User: The target is a tetratricopeptide repeat protein from Bryobacteraceae.

Target sequence: MSRLEAVRALVAQDPTNSRIRFMLCMEYLGASDWQQAVSELKELLARDANYVAAYYQAGRASEELGEEDAARAFYRDGIDAARRTGDAHALSELQAALDILG

Starting nanobody, numbered sequentially: QVQLVESGGGLVQPGGSLRLSCVDSRSIVSDSILNWYRQAPGKERELVAALFPDGSASYADSVKGRFTISRDNAKNTVYLQMRDLKPEDTAVYYCNLYRLRSFRGSPWGQGTQVTVSS

Structure prediction before any mutation:
Amino acid sequence: MSRLEAVRALVAQDPTNSRIRFMLCMEYLGASDWQQAVSELKELLARDANYVAAYYQAGRASEELGEEDAARAFYRDGIDAARRTGDAHALSELQAALDILG
Amino acid sequence: QVQLVESGGGLVQPGGSLRLSCVDSRSIVSDSILNWYRQAPGKERELVAALFPDGSASYADSVKGRFTISRDNAKNTVYLQMRDLKPEDTAVYYCNLYRLRSFRGSPWGQGTQVTVSS
Repeated sequence: MSRLEAVRALVAQDPTNSRIRFMLCMEYLGASDWQQAVSELKELLARDANYVAAYYQAGRASEELGEEDAARAFYRDGIDAARRTGDAHALSELQAALDILG
Repeated sequence: QVQLVESGGGLVQPGGSLRLSCVDSRSIVSDSILNWYRQAPGKERELVAALFPDGSASYADSVKGRFTISRDNAKNTVYLQMRDLKPEDTAVYYCNLYRLRSFRGSPWGQGTQVTVSS
């Protein structure tokens, strides 16, 4: 039984919990299922726009898909969210990822 | 490689308490989601508790109010405090972690057996 299946079951019990859905996203990223990861991260962010870590992960997954414009958009939106929430570490990480991408 | 070793399991009567421990042989990284899973005989493994880097925790409905996940950074140890144990809590308990920056979860360890019976 995979870790992915266990996390999926927990999401089913509490489907609007951002942290649990973020765990599901991380499982898809670990499995290199970039498309599913982006899909779940978009759903998370539609419900919780201040979940700063999700922007970073969505940007990284978009890069793996070769979708650089989408990655830039996620990183920029993440920078905005990091500023709104006062998260200096996340802001630095997001800016660095955006800078590398060019 | 992160290698996690579980301990603290045992035989306990219904209503009893146990505290499970999970020690990282190298170091528990603060940028990780720390987790406890369990697998009962003949059942699928289930996630019972998660501790996020910001200190918040999430629990499966079946254990809410009875189980508490925590960590002690000085000891590189993750705990699962179990109270009001029930026969349905009988399982092998596993800890693991998932590193946010590297997209990598830890491998499964041997686990620690918890048996709740009269």

All structures here are computed, and effects on binding are judged from those models rather than measured.

What does R101L do in the nanobody's CDR3?

Advisor: It is predicted to boost binding greatly, and becomes the running best. Arg101 forms a salt bridge with the target's Glu93, whereas leucine nestles against Ala53, Tyr56, Ala90 and Glu93. Covering this largely nonpolar patch seems worth more than the charge pair.

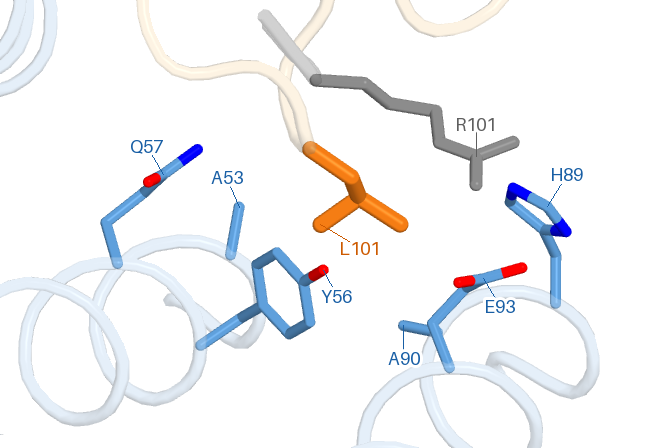
R101L near target Ala53, Tyr56, Ala90 and Glu93, with the old side chain gray, the new orange and target residues blue. Throughout, dashed lines are the polar contacts of just the one model drawn; a bond that most other predictions lack is treated as absent in the text.

User: What about L101A?

Advisor: This mutant is a far poorer predicted binder than the running best, with no reliable placement on the target. Alanine is probably too short to fill the space leucine occupies.

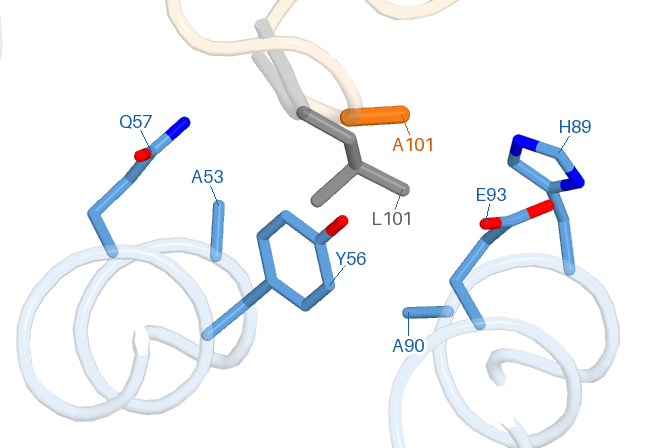
L101A laid onto the earlier pose, near target Ala53, Tyr56, Ala90 and Glu93.

User: And D31E, in CDR1?

Advisor: Predicted binding is essentially unchanged, so Asp31 stays. It only grazes the target's His89, and glutamate finds no lasting partner.

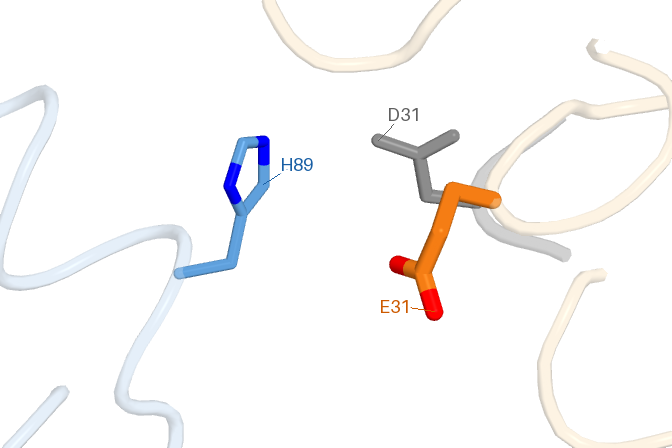
D31E beside target His89.

User: How do F52A, Y98P and R104Y fare together?

Advisor: They are predicted to diminish binding sharply, leaving the complex uncertain. In the running best, CDR2's Phe52 rests on target Arg19, Ile20 and Met23. CDR3's Tyr98 lies against Met23, Met26 and Glu27, hydrogen bonding to the last, while Arg104 just brushes Met26. Losing both rings could be costly, but no single edit can be blamed.

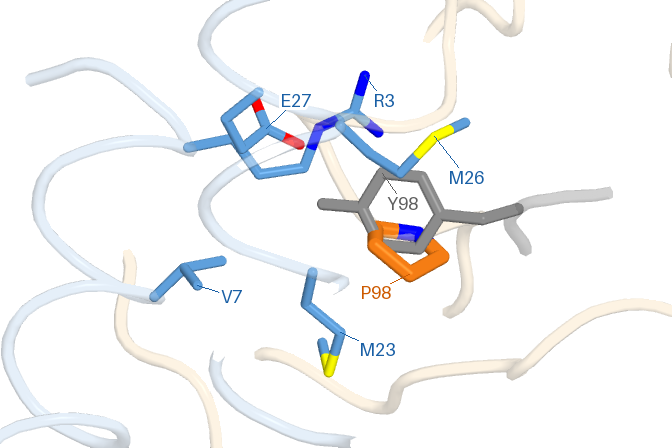
Y98P laid onto the earlier pose, near target Met23, Met26 and Glu27.

User: What happens with G105P, in CDR3?

Advisor: The mutant is a better predicted binder and becomes the running best. Glycine hardly reaches the target's Arg3, while proline's ring sits against it. Proline may also steady the loop.

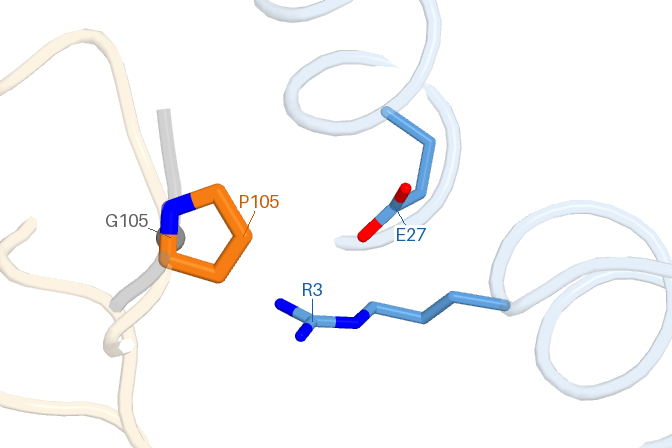
G105P near target Arg3 and Glu27.

User: What about D54E, in CDR2?

Advisor: It makes no real difference to predicted binding and is not kept. Glutamate preserves aspartate's salt bridge to target Arg19, and its extra contact with that side chain brings no evident gain.

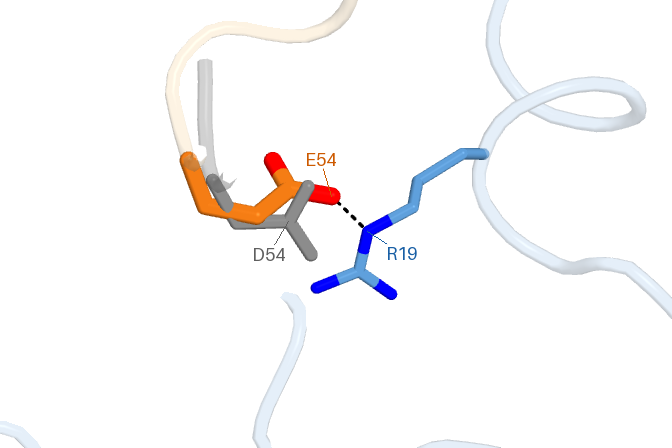
D54E beside target Arg19.

User: And D54G?

Advisor: Predicted binding again holds level, and Asp54 stays. Glycine gives up the salt bridge to target Arg19, suggesting that this pair contributes little.

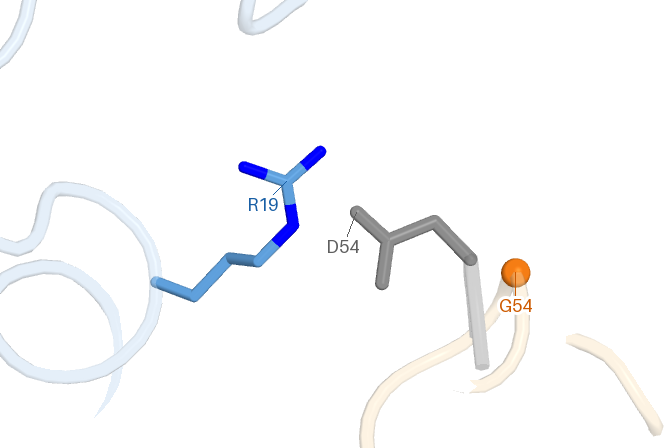
D54G beside target Arg19.

User: What does L101R do in the current design?

Advisor: It is predicted to diminish binding. Arginine regains the salt bridge with target Glu93 but loses leucine's contacts with Ala53 and Tyr56. The nanobody's neighboring Ser102 also loses its backbone hydrogen bond to target Gln57. Nonpolar contact again appears to suit this site better.

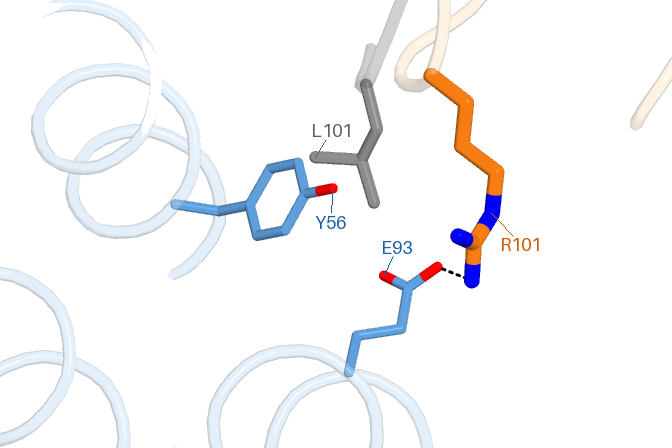
L101R near target Tyr56 and Glu93, with the old binder laid onto the new pose.

User: How about F52I, D54E and N96L?

Advisor: That mutant is a much poorer predicted binder, with no dependable pose. D54E was neutral alone, so suspicion falls on replacing the Phe52 ring or removing the hydrogen bond from CDR3's Asn96 to target Arg3.

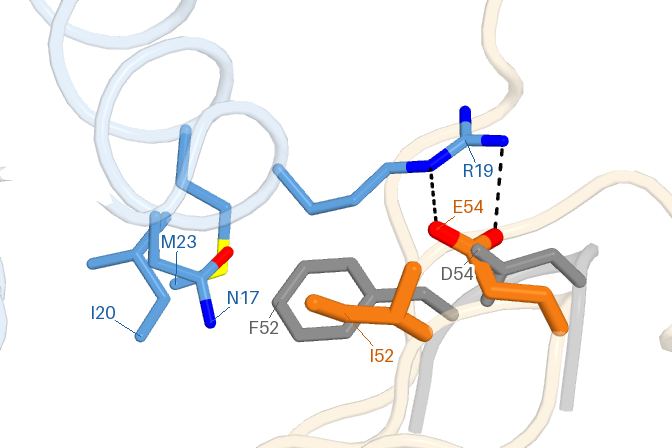
F52I and D54E near target Arg19, Ile20 and Met23.

User: What do Y98R, L100E and F103R do in CDR3?

Advisor: Together they are predicted to boost binding, and all three enter the running best. Arg98 keeps tyrosine's contact with target Met26, hydrogen bonds to its backbone and forms a salt bridge with Glu27. Glu100 retains leucine's contacts with target Phe22 and Ala53 and the backbone bond to Gln57, adding a hydrogen bond to Tyr51. Where Phe103 leaned on target Arg60, Arg103 lies against Trp34 and pairs with Glu64.

The new polar partnerships seem to outweigh placing these arginines near the target's positive Arg3 and Arg60, though each edit's share is unknown.

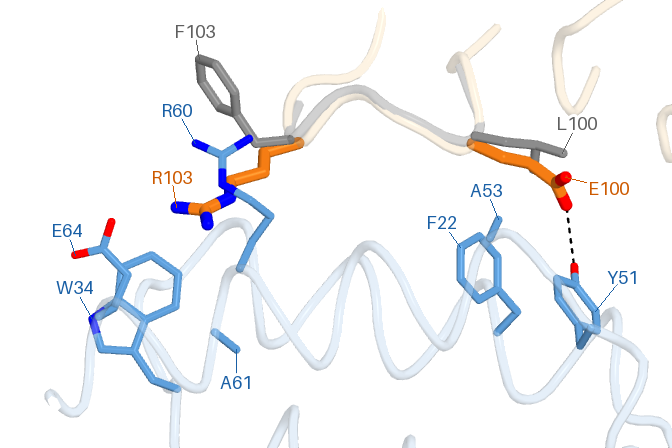
L100E and F103R near target Phe22, Trp34, Tyr51, Arg60 and Glu64.

User: What about E100H?

Advisor: A large drop in binding is predicted. Histidine still touches target Phe22 and Ala53, but the hydrogen bond to Tyr51 disappears, as do the backbone bonds from nanobody residues 100 and 102 to Gln57. Since leucine kept its backbone bond here, the ring may be unsettling the loop.

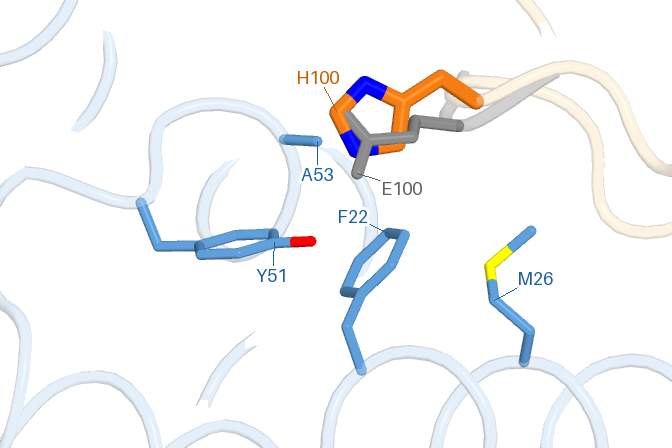
E100H near target Phe22, Tyr51 and Ala53.

User: And F52H?

Advisor: The mutant is about as good a predicted binder as the running best, which keeps Phe52. Histidine stays against target Arg19 but loses Ile20 and Met23, so a smaller flat ring apparently suffices.

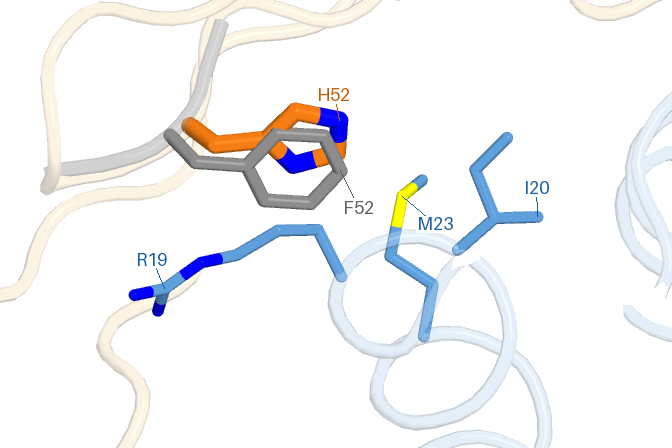
F52H near target Arg19, Ile20 and Met23.

User: How do S56E, L101V and R103H fare?

Advisor: They are predicted to diminish binding substantially. CDR2's Glu56 meets target Arg19 more fully than serine does, but Val101 keeps only Tyr56 from leucine's patch. His103 touches target Leu29 and Trp34 and hydrogen bonds to Gln57, while giving up the Glu64 salt bridge. Either CDR3 loss could contribute.

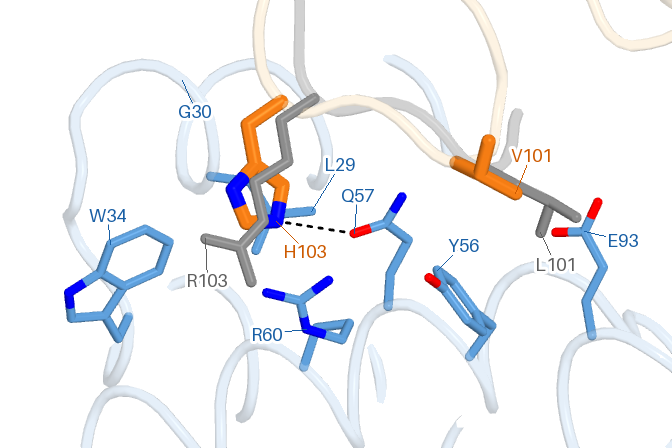
R103H and L101V near target Leu29, Trp34, Tyr56, Gln57 and Glu93.

User: What about F52G, N96V and R98K?

Advisor: This is a far poorer predicted binder, and its position on the target is unresolved. Glycine removes the ring at 52, valine cannot make Asn96's hydrogen bond to target Arg3, and lysine may not reproduce Arg98's bonds to Met26 and Glu27. Their effects cannot be separated.

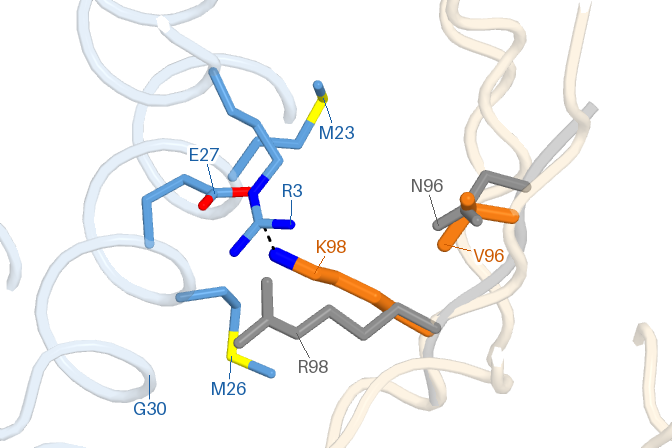
R98K and N96V near target Arg3, Met26 and Glu27.

User: And F52P by itself?

Advisor: It is predicted to diminish binding severely, and no convincing complex emerges. Proline cannot offer target Arg19 the flat face of phenylalanine or histidine, and it may distort the CDR2 backbone.

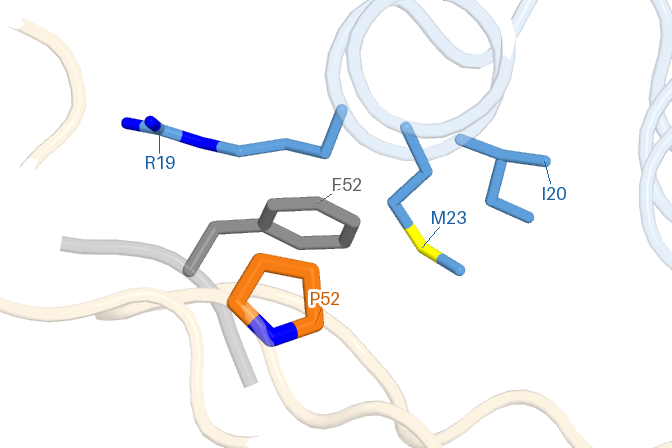
F52P near target Arg19, Ile20 and Met23.

User: What happens with A50K, R98Q and E100S?

Advisor: The result is a much poorer predicted binder, without a trustworthy pose. Lysine may crowd the spot where CDR2's small Ala50 meets target Met23. Glutamine lacks the charge to pair with target Glu27, and serine is probably too short to reach Tyr51. Any of these could matter.

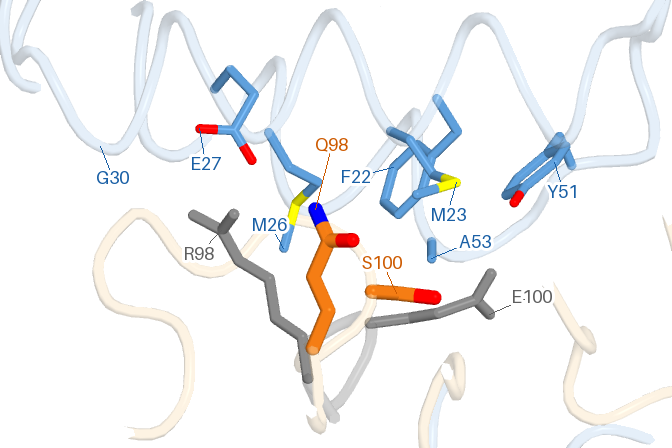
E100S and R98Q laid onto the earlier pose, near target Met26, Glu27 and Tyr51.

User: How about N35Y, F52Y and P105Q?

Advisor: Predicted binding falls steeply, and the model settles on no clear arrangement. CDR1's Asn35 only skims target Met23, but tyrosine may not fit there. Tyr52 adds a hydroxyl beside a largely nonpolar surface, and Gln105 replaces the helpful proline at target Arg3. The cause remains open.

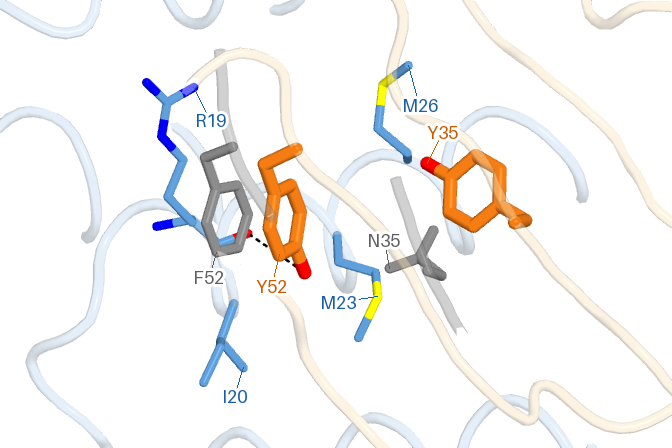
F52Y and N35Y near target Arg19, Ile20, Met23 and Met26.

User: And F52W, N96W and S106D?

Advisor: These are predicted to diminish binding greatly. Trp52 keeps phenylalanine's target partners, and CDR3's Asp106, like serine, scarcely meets target Arg3. Trp96 lies against Arg3 without asparagine's hydrogen bond. Elsewhere, nanobody Pro105 loses Arg3 and Arg103 loses Trp34. The added bulk may shift the fit, though no edit is isolated.

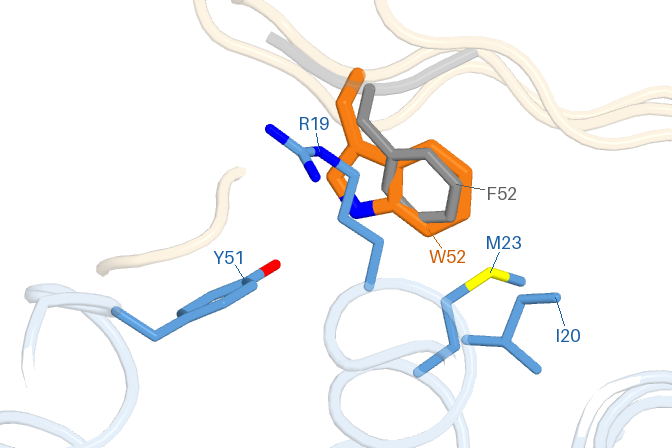
F52W near target Arg19, Ile20, Met23 and Tyr51.

User: Which design is best overall, and what does this target want?

Advisor: The best carries Y98R, L100E, R101L, F103R and G105P, all in CDR3, and is a far better predicted binder than the starting nanobody.

Its sequence: QVQLVESGGGLVQPGGSLRLSCVDSRSIVSDSILNWYRQAPGKERELVAALFPDGSASYADSVKGRFTISRDNAKNTVYLQMRDLKPEDTAVYYCNLRRELSRRPSPWGQGTQVTVSS

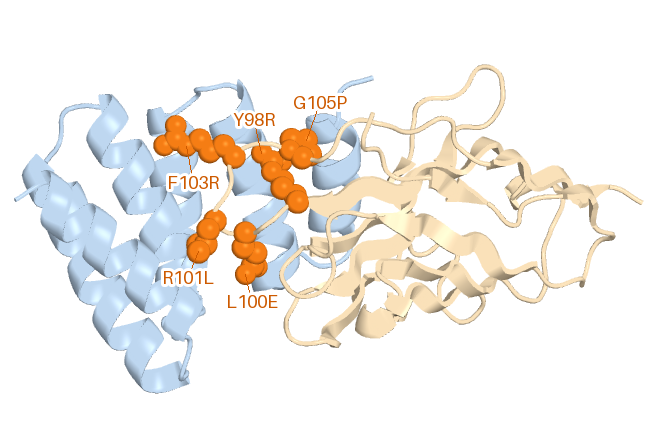
The final complex, with the target pale blue, the nanobody pale orange and the changed side chains as orange spheres.

The predictions most clearly favor leucine at nanobody position 101, filling the patch formed by target Ala53, Tyr56, Ala90 and Glu93, and proline at 105 against target Arg3. As a group, they favor Arg98, Glu100 and Arg103, whose long side chains lie along the target and end in polar bonds to Glu27, Tyr51 and Glu64, respectively.

Position 52 appears to need a modest flat ring, phenylalanine or histidine, against target Arg19. The nanobody's Ile33 and Ala50 cover target Met23, while its framework Tyr37, Leu47 and Trp108 meet the target's first helix, though none of these is tested alone. Positions 31 and 54 tolerate the edits tried without gain.

The predictions argue against alanine or arginine at 101, histidine at 100 and proline at 52. Replacing Asn96, which hydrogen bonds to target Arg3, also looks risky, but that evidence comes only from combined edits.